Researcher: The target is a histidine kinase from Cytophagales, possibly just one domain of it: MLRDVQEASSRISTLVDNVKTYSHMDRGGDFAPLDAAAGLESTLNIFGYQLRAKNIRLTREYAPNLPQVHGQVSGLNQVWTNLIDNAVDALPPGGSLTLRTRLAPGFVQVCVADDGPGIPADVLPHIFEPFYTTKQAGEGTGLGLDIAQRIVQNHGGRLEVTSGPQGTEFCAWLPVA

The starting design is a 78-residue minibinder: SILEKAIREARELLEILRSKIDEPPFRKMIYIAAQQIIEAISVILEAKDIEPEDRREFEQLRREFQRIREEVERIIRR

The predicted pose of the binder on its target:
């Protein structure tokens, strides 16, 4: 009882700090050199309780010494928020979420992967359509992939998906600064 | 106290979320944050030894976060 109240109170404190960090990163709105992994971590922290509630195993596979990307903080944070939300939403309890970064020629690749059921073949062609969702009200929105794609395109990159029975991986390819 | 601090922090969070609801980049974050704090408050409200005053505060805060979650969901789905 007392430990549960202390734990819940600590979660409130942590959430407030994470929301402040997320909100304050959006300073000025201009494109600038930034570290894609830092925004990914700030965004991931917003999901802390949901990850614990679903007992999701989190794996980080970050390449060392990545160059900065030329980006807009609020835009990229919105991309990560949408990708992570879709992954967490799709995962059953006990599932796995992997965050990856890699260096490719001219690009930083940022990937969000889940080992969930995958996207049905009849749904996959539609996931980037504006306002497309298979979710009902109260089940989460399921929206945002069209927005995420548009933001990545506005950064000069591309958003790719690979999905099947083994799970789903979304990868954003962002030009190096 | 722990609960007095949590009440102040929850109020602060509510004001932050309200201030950002009209900014499209923050709307999904607001939904997710509201969901999490509603669940944290609900755990607190299950305790039997909460002062009635603190219980009333948390119940009111939970209703406010439920309201903002519903509002932002409607905006996102529109």
């Amino acid at each position: 009882m007392l430990r549960d109240v202390q734990e819940a109170s600590s979660r409130i404190s942590t959430l407030v700090d994470n929301v402040k960090t997320y909100s304050h990163m959006d300073r000025g709105g201009d494109f600038a050199p930034l570290d894609a992994a830092a925004g990914l971590e700030s965004t991931l922290n917003i999901f802390g309780y949901q990850l614990r509630a679903k007992n999701i195993r989190l794996t980080r596979e970050y390449a060392p010494n990545l160059p900065q990307v030329h980006g807009q903080v609020s835009g990229l944070n919105q991309v990560w928020t949408n990708l992570i939300d879709n992954a967490v939403d799709a995962l059953p309890p006990g599932g796995s979420l992997t965050l990856r970064t890699r260096l490719a020629p001219g690009f930083v690749q940022v990937c969000v992967a889940d080992d969930g059921p995958g996207i049905p073949a009849d749904v996959l062609p539609h996931i980037f359509e504006p306002f497309y969702t298979t979710k009902q009200a109260g089940e989460g929105t399921g929206l945002g992939l069209d927005i995420a794609q548009r933001i990545v395109q506005n950064h000069g990159g591309r958003l790719e998906v690979t999905s099947g029975p083994q799970g789903t991986e979304f990868c954003a390819w962002l030009p190096v600064a | 106290s722990i609960l007095e601090k949590a009440i102040r922090e929850a109020r602060e969070l509510l004001e932050i979320l309200r201030s950002k609801i009209d900014e499209p980049p923050f709307r999904k974050m607001i939904y997710i944050a509201a969901q999490q704090i509603i669940e944290a408050i609900s755990v607190i409200l299950e305790a039997k030894d909460i002062e009635p005053e603190d219980r009333r505060e948390f119940e009111q805060l939970r209703r406010e976060f439920q309201r903002i979650r519903e509002e932002v969901e409607r905006i996102i789905r529109r």

Where do they meet?

Modeller: The binder's first two helices lie along a target helix bearing Ile12, Leu15, Val19 and Tyr22. The second also reaches the target around Ile46, Tyr49 and Asp85, while the third meets a target loop around Thr141. All structures and outcomes here are computed predictions, untested by experiment.

Researcher: One mutant swaps binder Lys20 to Asn and Gln36 to Trp. Lys20, in helix 1, grazes target Ser23. Gln36, in helix 2, rests against target Leu15 and Tyr49 and hydrogen-bonds to the backbone of Ile46 and Tyr49. How is the bound state affected?

Modeller: Its predicted stability is about the same, so the starting design remains the reference, meaning the best so far. Asn20 has no lasting contact. Trp36 hydrogen-bonds to the target's Arg11 backbone and covers its Thr14, Leu15, Ile46, Gly48 and Tyr49, perhaps offsetting the lost glutamine bonds.

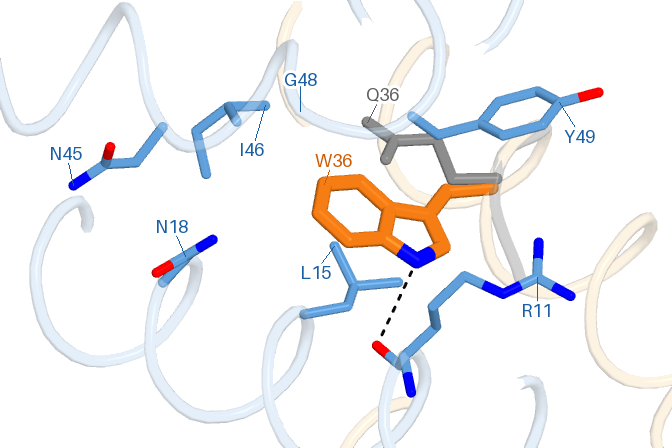
Binder Gln36 to Trp, with the old side chain gray, the new one orange, and target residues including Arg11, Leu15 and Tyr49 blue. Each close-up shows one of several predicted models, with close polar atoms joined by dashes; the discussion ignores those that don't recur across predictions.

Researcher: Binder Ile37, in helix 2, sits against target Ile12. Characterise the effect of Ile37 to Arg.

Modeller: Very unfavourable: predicted binding suffers greatly. Arg37 contacts target Ile12 and Leu15 and bonds to the Ile12 backbone, while binder Gln36 loses its bonds to the target backbone. The likely cost is burying a charge among hydrophobic side chains.

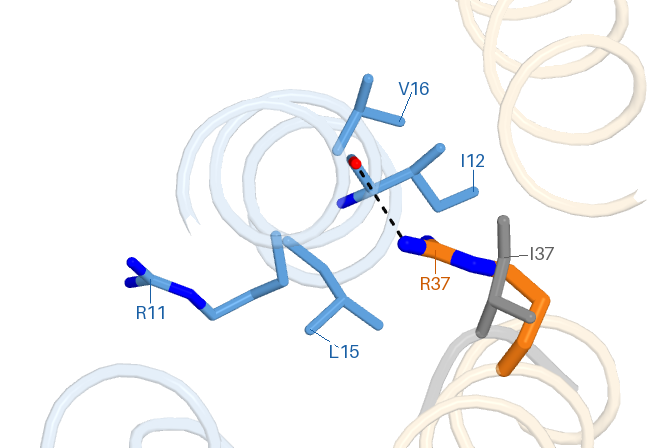
Binder Ile37 to Arg beside target Arg11, Ile12, Leu15 and Val16.

Researcher: In helix 2, binder Phe26 lies against target Tyr22, Ser23 and Asp26, and binder Gln35 hydrogen-bonds to target Gln50. Does Phe26 to Val with Gln35 to Asn make a better binder?

Modeller: No, it is predicted to be a poorer one. Val26 only brushes target Tyr22, and Asn35 has no stable partner. Both seem too short to reach, though their shares of the loss cannot be separated.

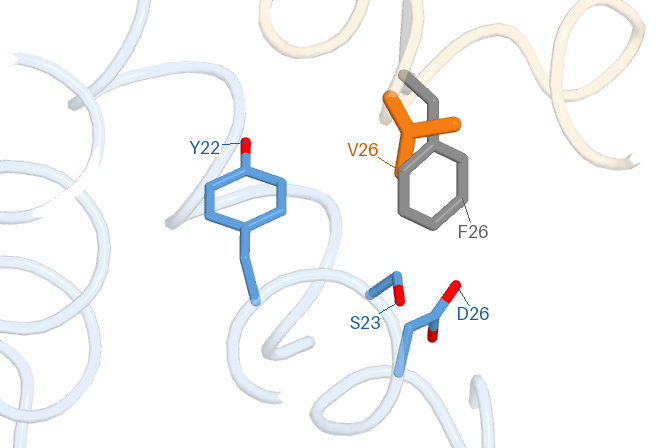
Binder Phe26 to Val beside target Tyr22, Ser23 and Asp26.

Researcher: Binder Ala33, in helix 2, lightly touches target Leu15 and Val19. Does Ala33 to Pro reduce the hold on the target?

Modeller: Yes, the modelled hold is greatly reduced. Pro33 meets target Val19 and Ile46, but binder Lys28 loses its hydrogen bonds to target Thr141 and Leu143. Proline lacks the backbone hydrogen a helix needs, so it may distort this one.

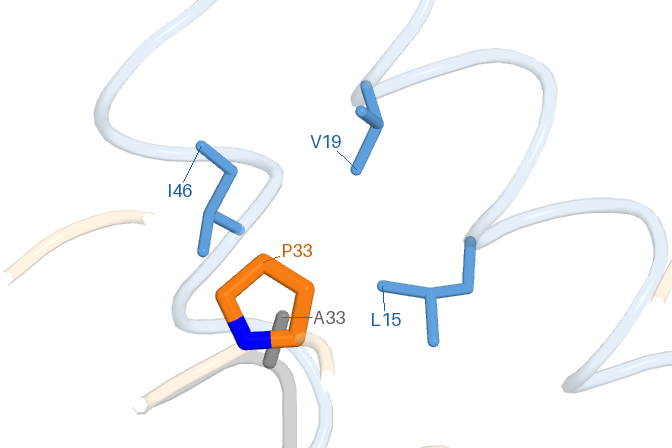
Binder Ala33 to Pro near target Leu15, Val19 and Ile46.

Researcher: Binder Pro25, early in helix 2, skims target Tyr22, Ser74 and Gln78. Is Pro25 to Tyr predicted to strengthen or weaken binding?

Modeller: Neither; predicted binding stays about the same. The ring settles against target Ser74, Gly75, Gln78 and Ile151, but other contacts go, including binder Met29 with target Ile46. Gains and losses may cancel.

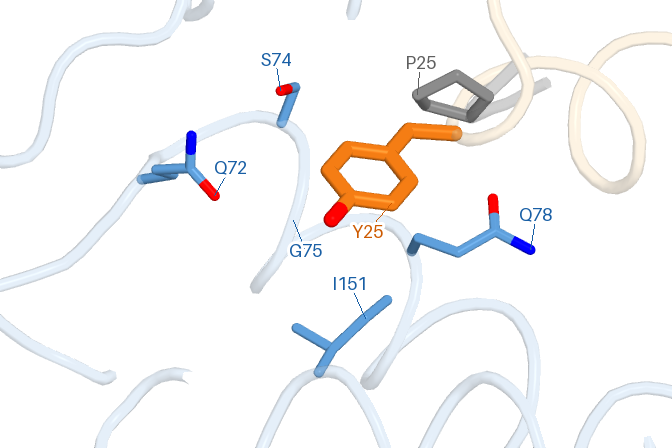
Binder Pro25 to Tyr near target Ser74, Gly75, Gln78 and Ile151.

Researcher: Binder Glu9, in helix 1, touches and hydrogen-bonds to target Ser13. Does Glu9 to Val make a weaker binder?

Modeller: Not weaker, just about equivalent in the prediction. Val9 leans on target Val16, and the hydrogen bonds to target Ser13 disappear. Hydrophobic contact plausibly makes up for the polar contact.

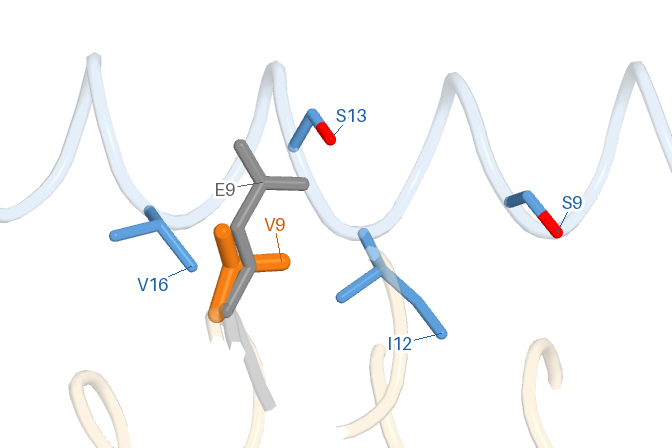
Binder Glu9 to Val beside target Ile12, Ser13 and Val16.

Researcher: Return to binder Gln36, with its bonds to the target backbone at Ile46 and Tyr49. What is the impact of Gln36 to Leu on the bound state?

Modeller: Its computed stability is essentially unaltered. Leu36 contacts target Leu15 and Gln50. Its side chain cannot hydrogen-bond, which suggests that the glutamine's bonds bring little net benefit.

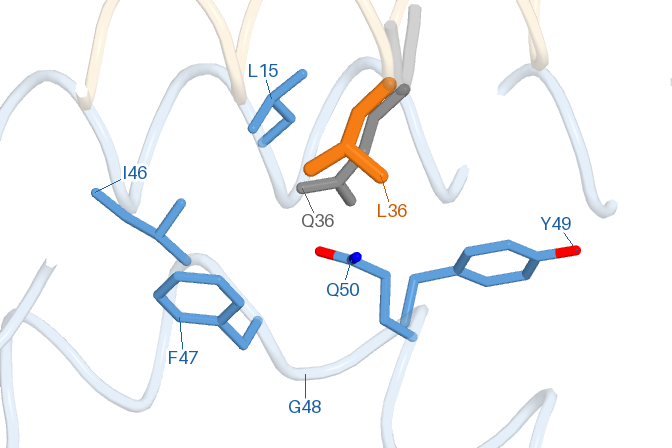
Binder Gln36 to Leu among target Leu15, Ile46, Tyr49 and Gln50.

Researcher: Binder Asp49 sits in a loop with no persistent target contact. Characterise the effect of Asp49 to Thr.

Modeller: Neutral: predicted binding hardly moves. Thr49 just grazes target Met1, so the position is probably too peripheral to matter much.

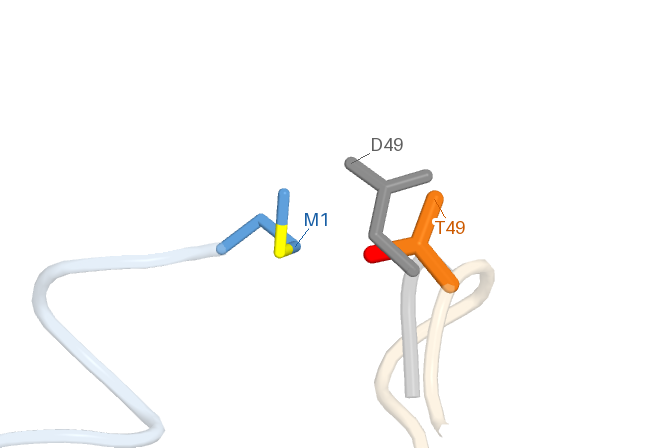
Binder Asp49 to Thr near target Met1.

Researcher: Binder Glu9 bonds to target Ser13, and binder Gln36 to the target backbone. Is Glu9 to Ile with Gln36 to Ile better than the reference?

Modeller: No, they are predicted to be on par. Ile9 lies against target Ile12, Ser13 and Val16, and Ile36 against target Leu15, Tyr49 and Gln50. As with the single swaps, both sites appear to accept hydrophobic side chains without profiting.

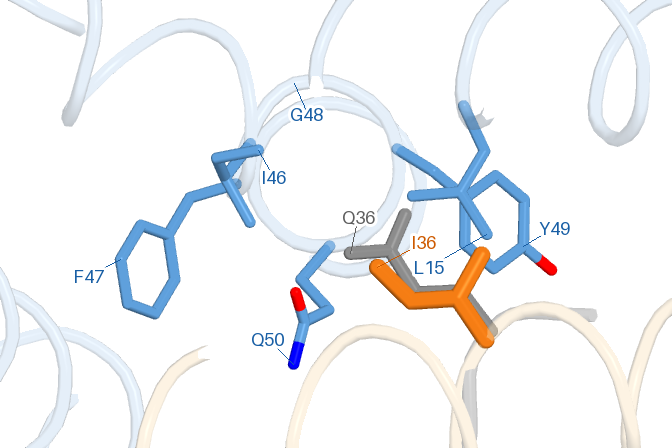
Binder Gln36 to Ile beside target Leu15, Tyr49 and Gln50.

Researcher: Binder Leu17, in helix 1, only just reaches target Val19. Does Leu17 to Met loosen the hold?

Modeller: No, the expected hold is much the same. Met17 makes no consistent target contact, and contacts elsewhere come and go. This position seems to contribute little directly.

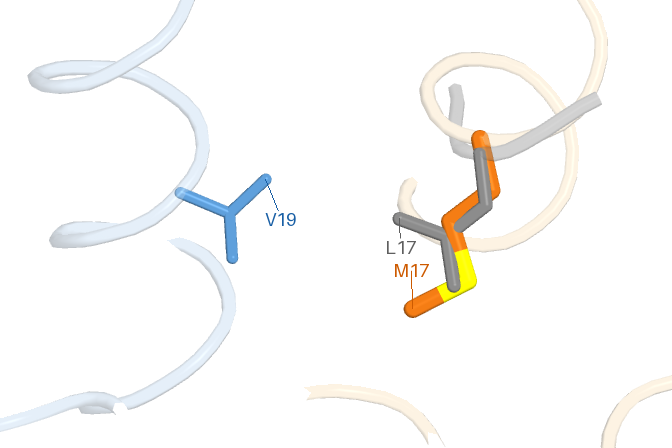
Binder Leu17 to Met near target Val19.

Researcher: In helix 2, binder Lys28 forms a salt bridge with the target's Asp85, touches its Thr81, and hydrogen-bonds to its Asn82, Thr141 and Leu143 backbone. Binder Ile32 contacts target Ile46, Phe47 and Asp85. Does Lys28 to Val with Ile32 to Leu make a weaker binder?

Modeller: Yes, a far weaker one, by prediction. Val28 touches target Thr81 and Leu143, and Leu32 keeps target Ile46 and Phe47, but neither reaches Asp85. Losing the lysine's polar network is a likely cause, although the pairing leaves that unproven.

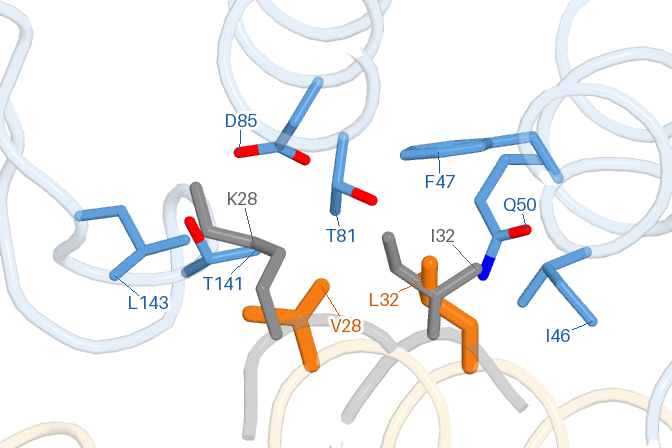
Binder Lys28 to Val and Ile32 to Leu among target Ile46, Phe47, Thr81 and Asp85.

Researcher: Binder Leu13, in helix 1, nestles against target Leu15 and Val19. How does Leu13 to Ile affect the bound state?

Modeller: The modelled bound state is destabilised. Ile13 keeps target Leu15 but exchanges Val19 for Val16. A side chain that branches close to the backbone may fit this spot less well.

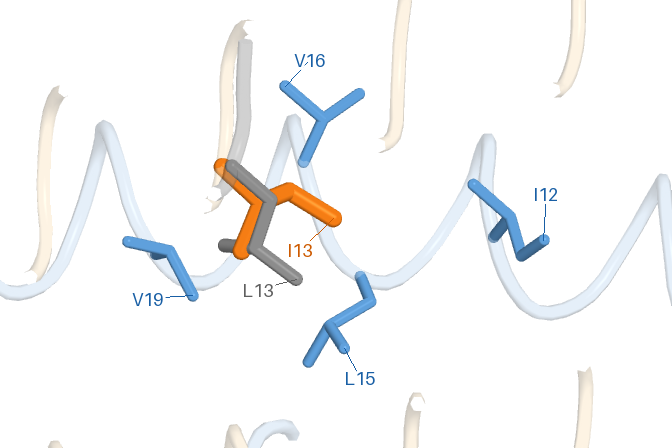
Binder Leu13 to Ile beside target Leu15, Val16 and Val19.

Researcher: Binder Glu9 bonds to target Ser13, while binder Ile76, in helix 3, rests on target Thr141 and Leu143. Characterise Glu9 to Asp together with Ile76 to Met.

Modeller: Favourable: predicted binding improves, and this mutant becomes the reference. Asp9 keeps the bond to target Ser13, Met76 touches only target Thr141, and binder Leu13 gains target Val16. The shorter acid might make its bond with less loss of flexibility, but the contacts do not clearly explain the gain, and neither swap can be credited alone.

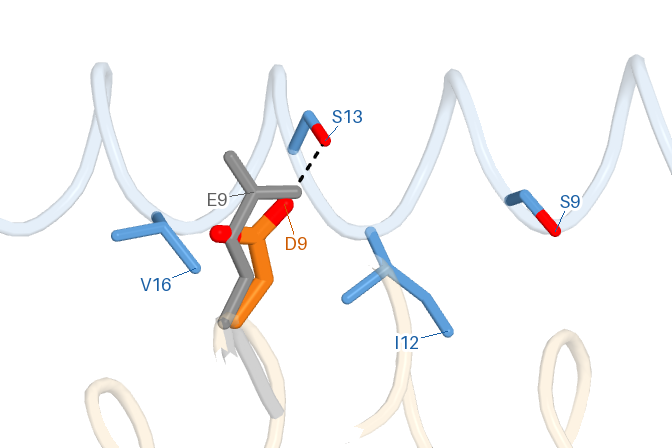
Binder Glu9 to Asp beside target Ser9, Ser13 and Val16.

Researcher: In this new reference, binder Lys28 still pairs with target Asp85, and binder Ala33 contacts target Leu15. Is Lys28 to Ile with Ala33 to Leu the better binder?

Modeller: No, it is predicted to be far poorer. Ile28 retains only target Thr81, Leu33 meets target Val19 and Ile46, and binder Arg77 loses bonds to the target loop. The missing salt bridge is again a suspect, though bulk at position 33 could also contribute.

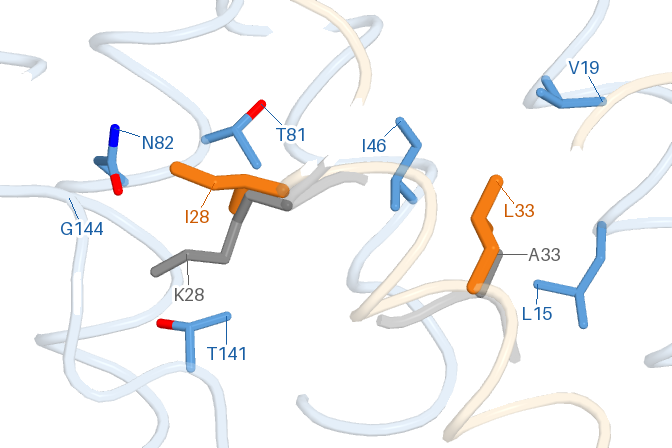
Binder Lys28 to Ile and Ala33 to Leu among target Leu15, Val19, Ile46 and Thr81.

Researcher: Binder Leu13 now touches target Leu15, Val16 and Val19. Does Leu13 to Gln reduce the hold?

Modeller: No, the computed hold is about the same. Gln13 keeps target Val16 and Val19. Unlike isoleucine, both leucine and glutamine reach Val19, so reach and shape may count for more here than hydrophobicity.

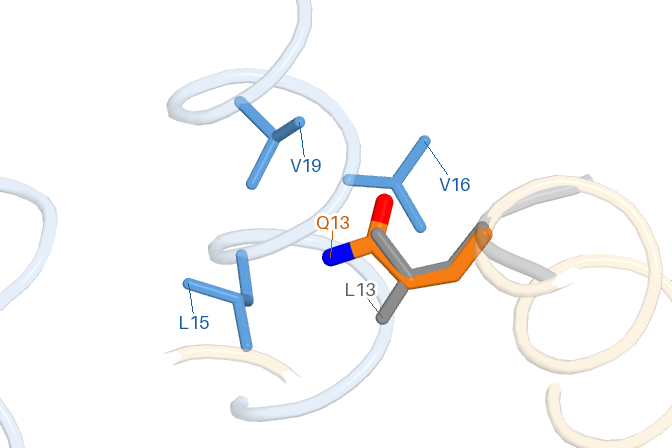
Binder Leu13 to Gln beside target Leu15, Val16 and Val19.

Researcher: Binder Glu46, late in helix 2, has no regular contact with the target. Does Glu46 to Tyr strengthen or weaken predicted binding?

Modeller: Neither; the prediction stays about level. Tyr46 reaches target Met1, but a contact at the very end of the chain probably adds little.

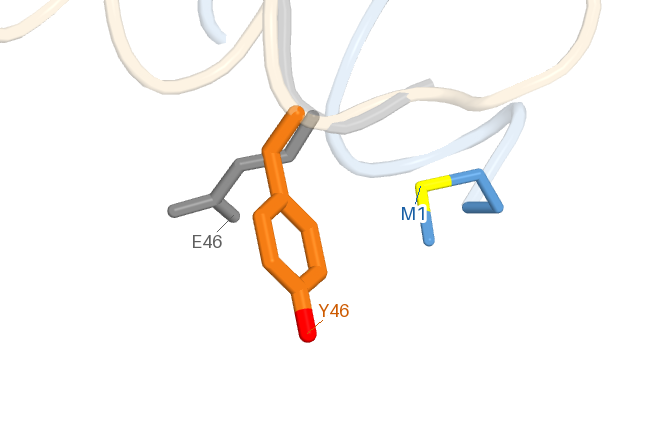
Binder Glu46 to Tyr near target Met1.

Researcher: At that same unengaged binder position, does Glu46 to Asp make a weaker binder?

Modeller: Not weaker; it is predicted to be roughly equivalent. Asp46 keeps the charge and also finds no steady partner, so the interface presumably sees little change.

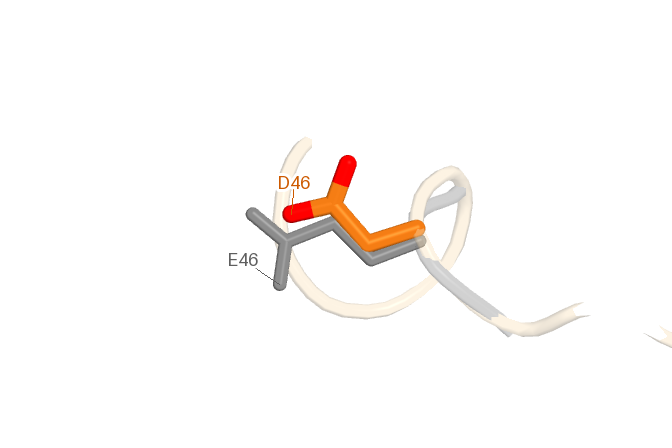
Binder Glu46 to Asp, with no target residue close enough to be drawn.

Researcher: Binder Gln36 still touches target Leu15 and Tyr49 and bonds to the target backbone. How would you characterise the impact of Gln36 to Gly on the bound state?

Modeller: The bound state is predicted to be stabilised, and this mutant becomes the reference. Gly36 itself scarcely meets the target. However, the backbone of binder Ile32 now hydrogen-bonds to target Gln50, binder Gln35 leans on target Tyr49, and binder Glu39 forms a salt bridge with target Arg52, while binder Pro25, Lys28 and Tyr31 give up some contact. Removing the side chain may let its neighbours settle closer than Gln, Trp, Leu or Ile allows.

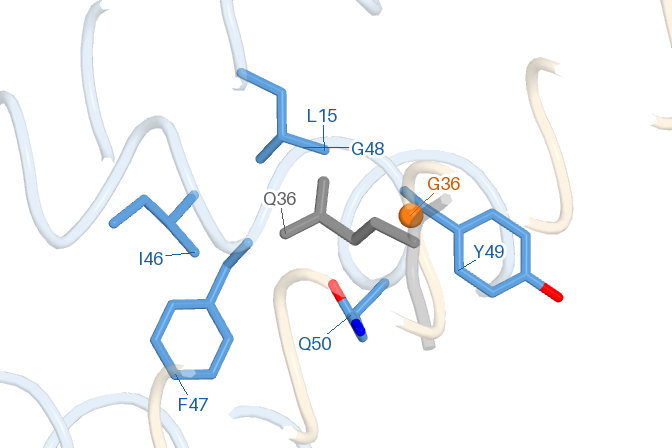
Binder Gln36 to Gly among target Leu15, Ile46, Tyr49 and Gln50.

Researcher: Which design is best overall?

Modeller: The one carrying Glu9 to Asp, Gln36 to Gly and Ile76 to Met. It is predicted to bind better than the start, with a confidently modelled interface. Its sequence is: SILEKAIRDARELLEILRSKIDEPPFRKMIYIAAQGIIEAISVILEAKDIEPEDRREFEQLRREFQRIREEVERIMRR

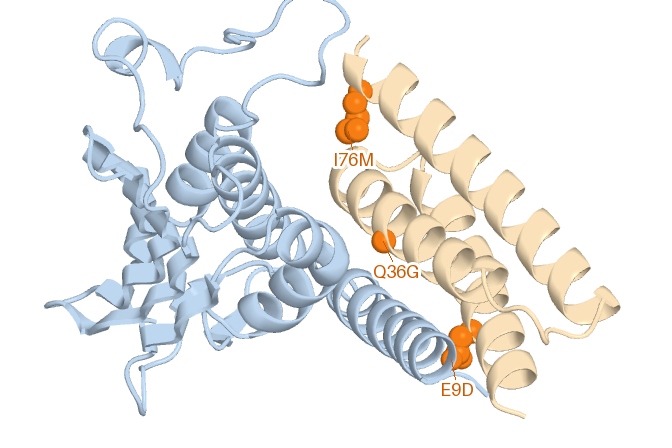
The final complex, with the target pale blue, the binder pale orange, and the changes Glu9 to Asp, Gln36 to Gly and Ile76 to Met as orange spheres.

Researcher: What does this target want from a binder?

Modeller: The predictions favour an interface built around binder helix 2. That means lysine at position 28 facing target Asp85, a hydrophobic residue at 37 against target Ile12, and a small, helix-friendly alanine at 33. They also favour keeping binder Phe26 against target Tyr22 and binder Gln35 within reach of target Gln50, although the evidence for positions 26, 28 and 35 comes from paired swaps. Binder Met29 and Ile32 cover the hydrophobic patch around target Ile46. Position 36 does best as glycine, with nearby binder Glu39 pairing with target Arg11 and Arg52.

On helix 1, position 13 suits a side chain that reaches target Val19, such as leucine or glutamine. Binder Asp9, at target Ser13, and Met76, at target Thr141, are favoured as a pair. The predictions argue against arginine at 37, proline at 33, isoleucine at 13, shortening 26 and 35 together, and probably any hydrophobic replacement of Lys28. Extra contact at the edges, from binder positions 25, 46 or 49, brings no predicted gain.